Client: The target is an X8 domain-containing protein from Mesangiospermae.

Target sequence: MMSPNFPRILLLALSFHALMLQKSEGQFEEWCIADEQTPDDELQRAMDWACGKGGADCSKIQMNQPCYMPNTIRDHASYAFNDYYQKFKHKGATCYFNAAALITDLDPSQHSCKFDYLP

Starting binder: NERIERLREQIREVKARLEEGYRERNPENYELLEIVNRAEDIAPEDRAEIELLQALLQALHRAERAAAQ

Structure prediction before any mutation:
Amino acid sequence: MMSPNFPRILLLALSFHALMLQKSEGQFEEWCIADEQTPDDELQRAMDWACGKGGADCSKIQMNQPCYMPNTIRDHASYAFNDYYQKFKHKGATCYFNAAALITDLDPSQHSCKFDYLP
Amino acid sequence: NERIERLREQIREVKARLEEGYRERNPENYELLEIVNRAEDIAPEDRAEIELLQALLQALHRAERAAAQ
Repeated sequence: MMSPNFPRILLLALSFHALMLQKSEGQFEEWCIADEQTPDDELQRAMDWACGKGGADCSKIQMNQPCYMPNTIRDHASYAFNDYYQKFKHKGATCYFNAAALITDLDPSQHSCKFDYLP
Repeated sequence: NERIERLREQIREVKARLEEGYRERNPENYELLEIVNRAEDIAPEDRAEIELLQALLQALHRAERAAAQ
């Protein structure tokens, strides 16, 4: 006969393990941003995919929108890549973009432009 | 910085292998490399290389940030 405390001890161990996994996951906010060495024409093609077929909301990188400045292809691509990745990462999306993107734990938000992180 | 340059070289090498594999599998469309951003659409033989590429890009980004401080 198992000890009357075995189920409690097992539940506590499983709860501690689950808590440790949650803390580990919650320590690392992450974003998908454009690679620095990718040429602008490749970034433009990847951004066009993200904003189109990818389903990213690219309205915020348009003129007079919060993420328009800095007005560079790289900064606009970073926003688009991150919007795609955050929305769809739990549905199989990756931060690949044909090697034009990388995962960072450094919040890329600047000035009026907020890059979302969705748990 | 020697680490930054080494990482850039490794990244170029992995990219070249991925592009070569794509062209071999898609000889009629090799000039129109498609962007594959869903895990289900990535060829199984490319998954390990894409994971390596991500690790290298992340290491490069961290090294560039550290050098800028």

Consultant: Every structure and outcome here is a computed prediction, not a laboratory measurement.

Client: The first design changes binder Lys15 to Gln and Arg38 to Tyr. Lys15 forms a salt bridge with target Glu42 and touches Ala99; Arg38 hydrogen-bonds to the target's Lys91 backbone. Which way does predicted binding move?

Consultant: Sharply downward, with no reliable placement of the binder. Losing either positive side chain could be responsible. The starting binder remains the reference, the best so far.

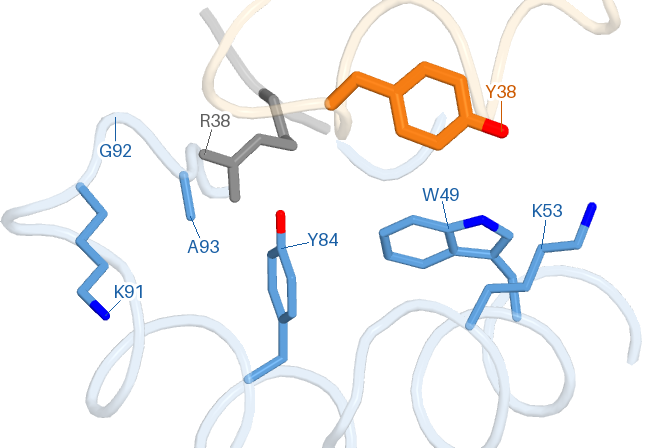
Arg38 to Tyr near target Trp49, Tyr84 and Lys91, with the old side chain gray, the new one orange and target residues blue. These views use one predicted model apiece and draw its polar contacts as dashes; some don't hold up in repeat predictions, and the text doesn't count them.

Client: Binder Glu64, on the second helix, sits near the like charge of target Glu36. Is Glu64 to Ile a predicted upgrade or downgrade?

Consultant: A large downgrade, leaving the binding position uncertain. Removing the repulsion is not enough, perhaps because a greasy side chain is a poor neighbor for a carboxylate.

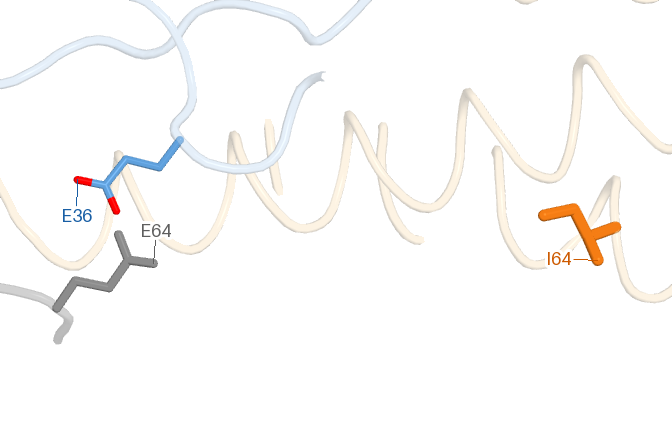
An overlay of Glu64 to Ile beside target Glu36.

Client: On that helix, His61 rests against target Leu102. Does His61 to Gln damage predicted binding?

Consultant: It does; binding suffers. Gln keeps the Leu102 contact, but binder Ala39 loses its backbone hydrogen bond to target Gly92, and other contacts shift. Gln seems to add nothing locally, though the cause is unclear.

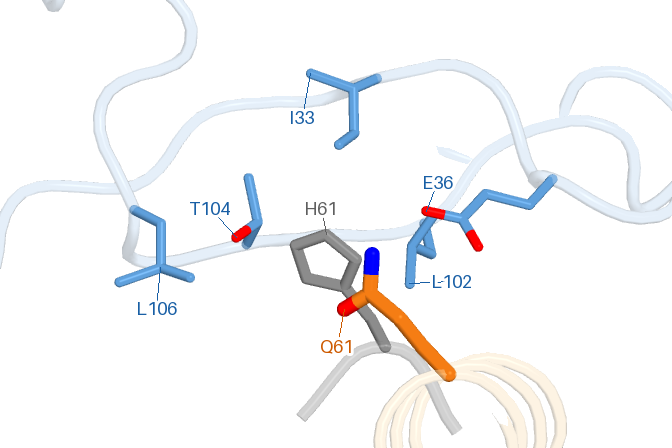
His61 to Gln near target Leu102 and Thr104.

Client: Neighboring binder Leu60 only grazes target Gln37. Is Leu60 to Phe predicted to strengthen or weaken binding?

Consultant: To weaken it greatly, and no dependable arrangement emerges. The ring may be too bulky for this polar edge of the site.

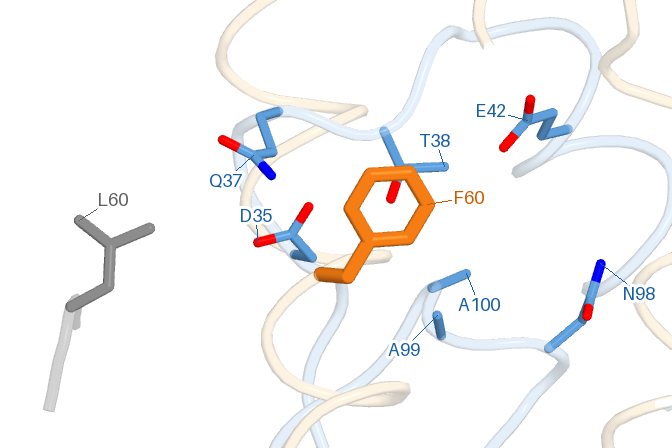
An overlay of Leu60 to Phe near target Asp35, Gln37 and Thr38.

Client: Now Asn37 to Leu with Glu64 to His. Binder Asn37, in the loop between the helices, nestles against target Trp49, Tyr84 and Phe97 and hydrogen-bonds with Tyr84, Thr94 and Phe97. Glu64 faces target Glu36. Where does the pair push predicted binding?

Consultant: Far downward, without a trustworthy docking position. Leu lacks Asn's hydrogen-bonding amide, a plausible cost, but His64 may share the blame.

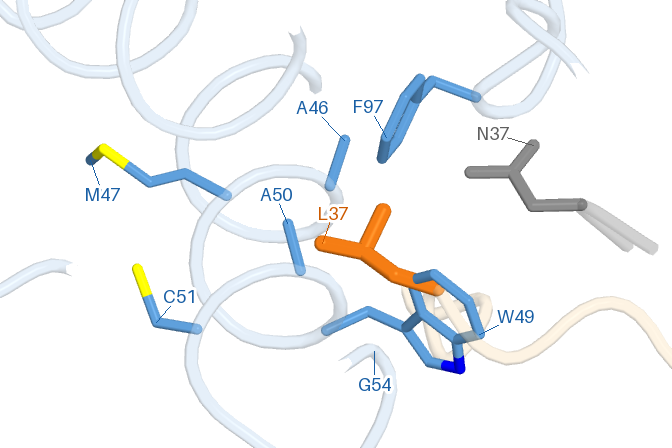
An overlay of Asn37 to Leu near target Ala46, Trp49 and Phe97.

Client: Leu32, also in the binder loop, has no consistent target contact. Is Leu32 to Asp an upgrade or a downgrade?

Consultant: A large predicted upgrade, and the new reference. Asp32 makes no lasting contact either, but binder Arg8 gains a salt bridge to target Glu36, and binder Glu34 and Val36 engage target Asn98 and Tyr96, respectively. The effect looks indirect: Asp may suit an exposed position and help the loop settle.

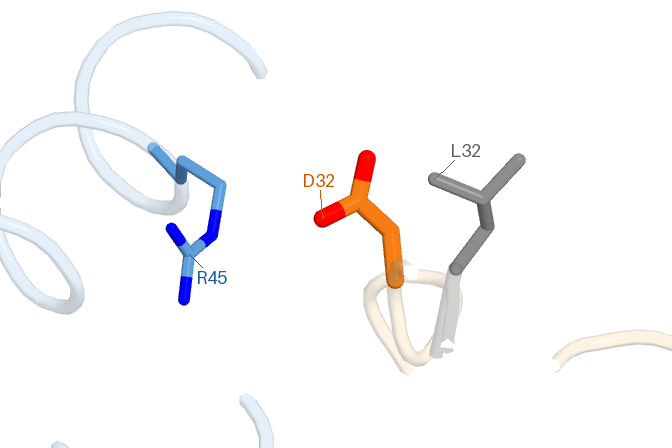
Leu32 to Asp near target Arg45.

Client: Keeping Asp32, take Asn37 to Leu with Glu64 to Asn. Asn37 lies among the target's aromatic rings, bonding to Tyr84 and Thr94, while Glu64 touches target Glu36. Does this harm predicted binding?

Consultant: It does, badly. Asn64 hydrogen-bonds to target Glu36. Leu37 keeps a backbone bond to target Thr94 and touches Asn98, but leaves Trp49, Tyr84 and Phe97. That lost anchor is my suspect, although neither change is isolated.

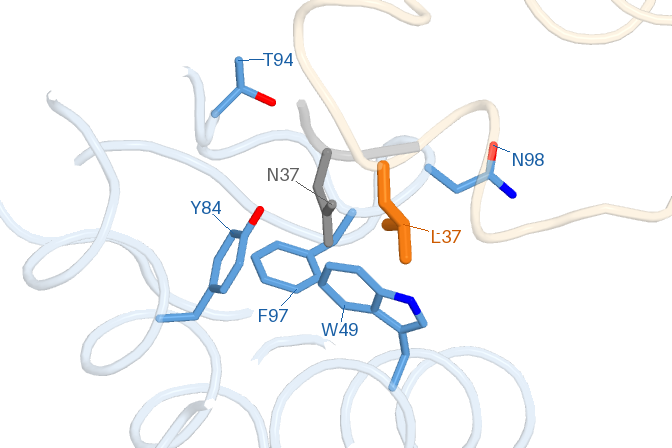
Asn37 to Leu near target Trp49, Tyr84, Thr94 and Asn98.

Client: Does Asn37 to Tyr alone, starting from those same contacts, strengthen or weaken binding?

Consultant: It is predicted to weaken it greatly. Tyr lies against target Ala46, Trp49, Phe97 and Asn98 and makes a backbone bond with Phe97, but the bonds to Tyr84 and Thr94 vanish. Despite its aromatic lining, this pocket apparently prefers a small polar side chain.

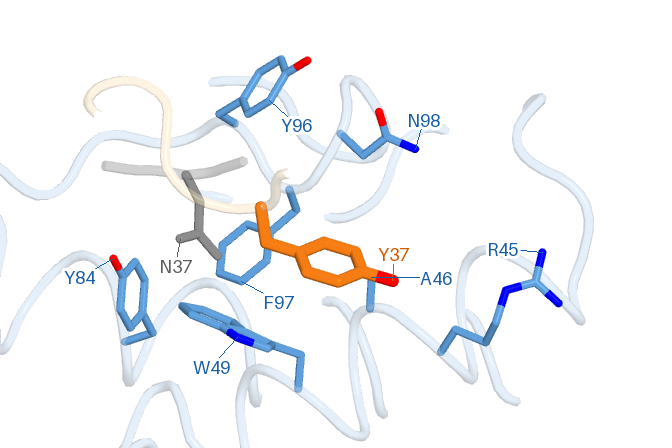
Asn37 to Tyr among target Trp49, Tyr84, Phe97 and Asn98.

Client: Binder Glu64 still presses on target Glu36. In which direction does Glu64 to Leu push predicted binding?

Consultant: Steeply downward. Leu scarcely reaches Glu36, the binder shifts, and its Ile35 loses contact with target Ala46. As with Ile, a nonpolar group seems ill suited here.

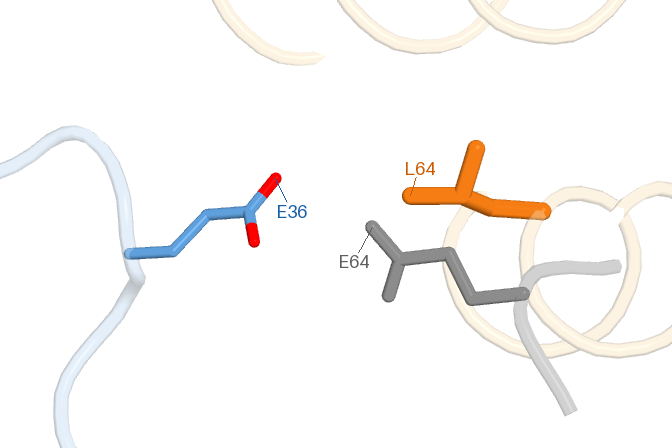
An overlay of Glu64 to Leu beside target Glu36.

Client: Binder His61 now touches target Ile33 and Leu102. Is His61 to Asp a step up or down?

Consultant: A predicted step up, so it joins the reference. Asp keeps the Leu102 contact and adds a hydrogen bond to target Thr104, while binder Leu60 comes to rest on target Glu36. The short carboxylate probably meets the Thr104 hydroxyl in a way that His and Gln do not.

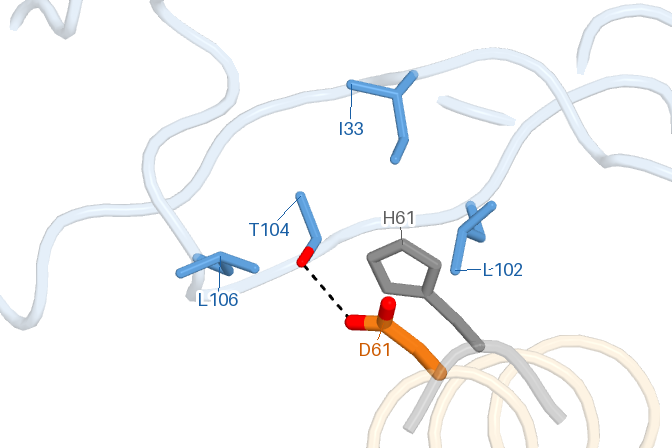
His61 to Asp near target Leu102 and Thr104.

Client: In the binder loop, Ile35 sits against Ala46 and Trp49 of a target helix. Does Ile35 to Gln damage predicted binding?

Consultant: Yes, severely. Gln holds only Trp49, and binder Lys15 trades its links to target Asp35 and Thr38 for one to Glu42. A branched hydrocarbon likely covers this nonpolar patch better than a flexible amide.

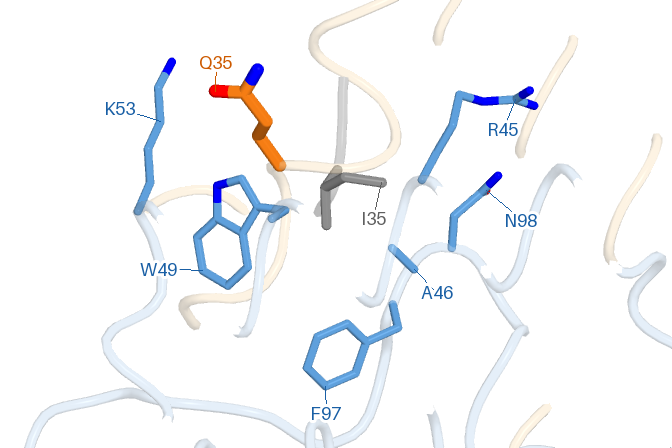
Ile35 to Gln near target Ala46, Trp49 and Phe97.

Client: What about Glu64 to Phe, replacing the acid beside target Glu36? Stronger or weaker?

Consultant: Predicted binding is much weaker. Phe leans on target Gln37 instead, and binder Arg8 loses its salt bridge to Glu36. Aromatic or aliphatic, a hydrophobic residue here appears worse than the mismatched charge.

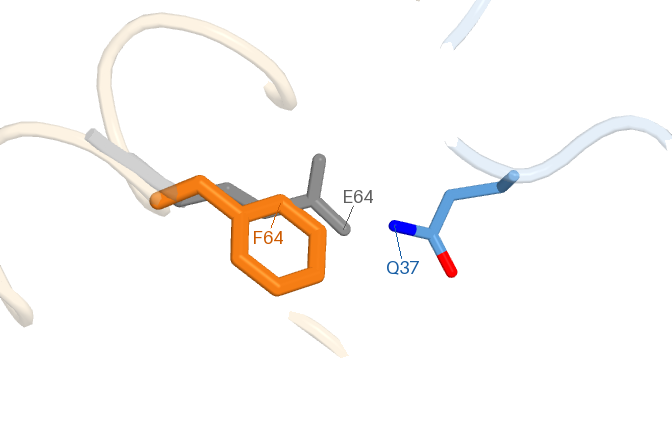
An overlay of Glu64 to Phe beside target Gln37.

Client: This design combines Tyr22 to Arg and Glu64 to Lys. Tyr22, on the binder's first helix, has no regular target contact, and Glu64 remains near target Glu36. Which way does predicted binding go?

Consultant: Upward, and both changes enter the reference. Lys64 forms a salt bridge with Glu36, while Arg22 just brushes target Asn98. Binder Glu34 also pairs with target Lys53, and binder Ile35 reaches target Phe97 and Asn98. Turning repulsion into attraction is the natural explanation, but Arg22's share cannot be separated.

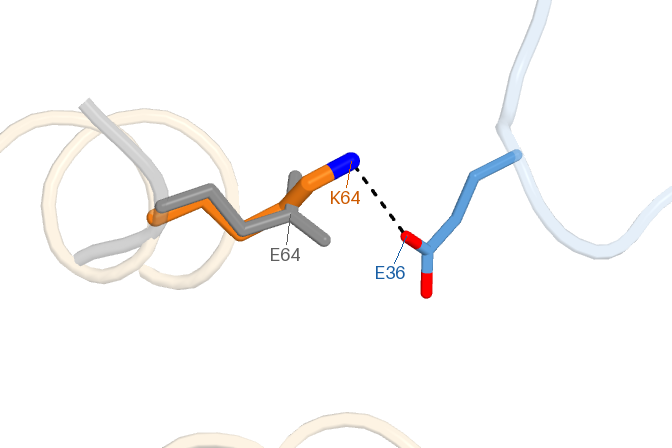
Glu64 to Lys beside target Glu36.

Client: Leu53, on the binder's second helix, touches target Ala99. Is Leu53 to Val a predicted upgrade or downgrade?

Consultant: Neither; it is a sideways move, and the reference keeps Leu. Val still touches Ala99, though binder Gln54 loses contacts with target Leu102 and Ile103. A smaller hydrophobic group seems sufficient here.

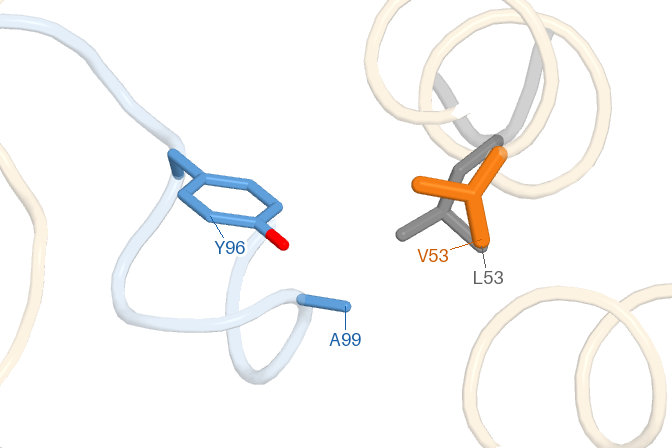
Leu53 to Val near target Tyr96 and Ala99.

Client: Leu18, on the binder's first helix, hardly meets target Tyr96. Does Leu18 to Val hurt predicted binding?

Consultant: It does, heavily. Val actually settles against Tyr96, but binder Arg8 switches from target Glu36 to Asp35, and binder Arg12 loses its bond to target Gln37. The local contact doesn't explain the drop; Val, a poorer helix former, may disturb the helix carrying those arginines.

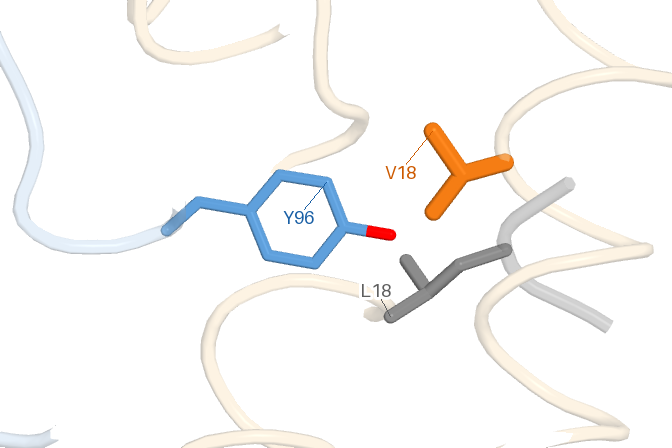
An overlay of Leu18 to Val beside target Tyr96.

Client: Binder Ala39 shares a backbone hydrogen bond with target Gly92. Does Ala39 to Met strengthen or weaken binding?

Consultant: Neither; predicted binding stays about the same, so Ala remains. Met keeps the bond and touches target Thr94, while binder Asn37 loses several bonds to the target backbone. Gains and losses may cancel, and the Gly92 bond needs no particular side chain.

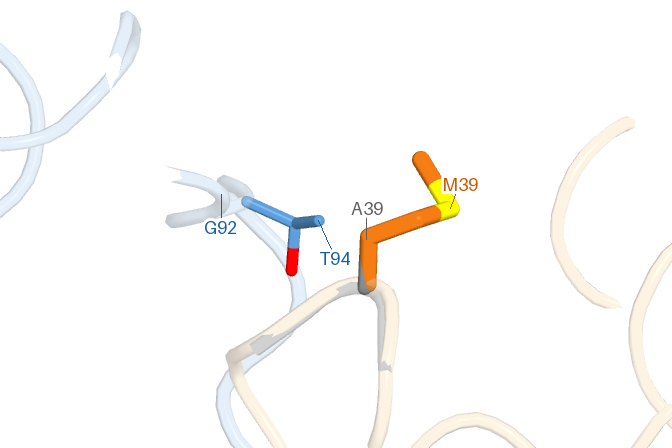
Ala39 to Met near target Gly92 and Thr94.

Client: Binder Leu57 lies against target Asp35 and Leu102. Where does Leu57 to Lys push predicted binding?

Consultant: Essentially nowhere, so Leu stays. Lys retains both contacts, forms a salt bridge with Asp35 and hydrogen-bonds to the target backbone at Ala99 and Ala101. However, binder Lys15 loses its own links to Asp35 and Ala99. The lysines seem to compete for the same partners.

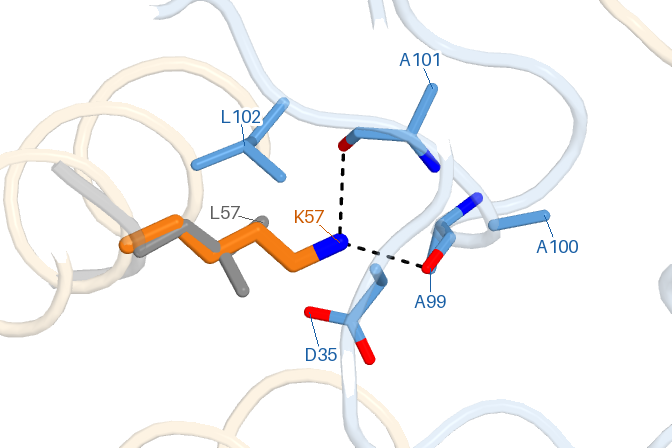
Leu57 to Lys near target Asp35, Ala99, Ala101 and Leu102.

Client: Glu40, in the binder loop, has no persistent target contact. Is Glu40 to Asp an upgrade or a downgrade?

Consultant: Neither, by prediction, and the reference stands. Asp also stays clear of the target, although binder Asn37 loses some bonds to the target backbone. Keeping the same charge away from the interface presumably matters little.

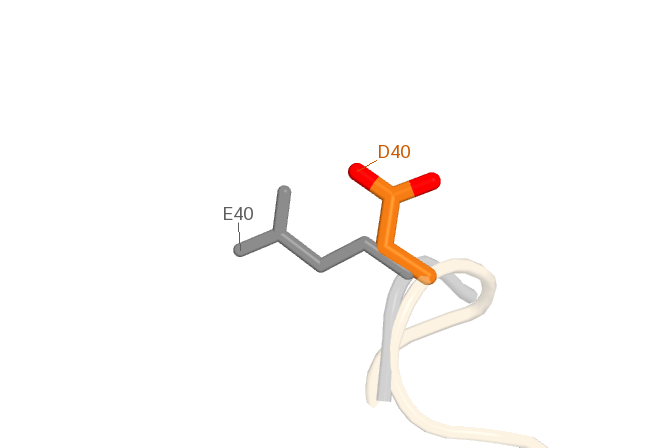
Glu40 to Asp, with no target residue close enough to draw.

Client: Which design is best overall?

Consultant: The one carrying Tyr22 to Arg, Leu32 to Asp, His61 to Asp and Glu64 to Lys. It has a confidently modelled interface and is predicted to bind far better than the start.

Final sequence: NERIERLREQIREVKARLEEGRRERNPENYEDLEIVNRAEDIAPEDRAEIELLQALLQALDRAKRAAAQ

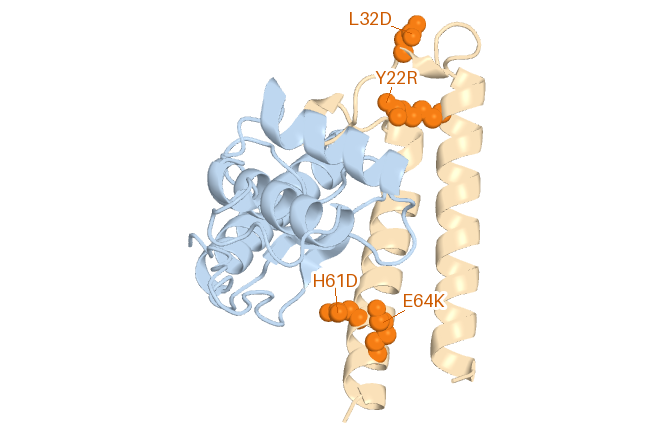
The final complex, with the target pale blue, the binder pale orange and the changed side chains as orange spheres.

Client: What does this target want from a binder?

Consultant: The predictions favor a loop anchored around target Trp49 and Phe97, with hydrophobic Ile at binder position 35 and small, polar Asn at 37. Binder Val36 and Ala39 add backbone hydrogen bonds, and Asp at 32 helps, apparently indirectly.

They also favor positive charges facing the target's acidic loop: binder Arg8 and Lys64 toward Glu36, and Lys15 toward Asp35, though Lys64's benefit is only seen together with Arg22. On the second helix, binder Leu53 and Leu57 cover target Ala99 and Leu102, while Asp61 supplies a short hydrogen-bond acceptor for target Thr104. Val at binder position 53, Met at 39, Lys at 57 and Asp at 40 are each tolerated without gain.

The predictions argue against hydrophobic residues at binder position 64, larger or greasier replacements at 37, Gln at 35 or 61, Phe at 60, Val at 18, and giving up Lys15 and Arg38 together. A new contact counts for little if it displaces an existing one.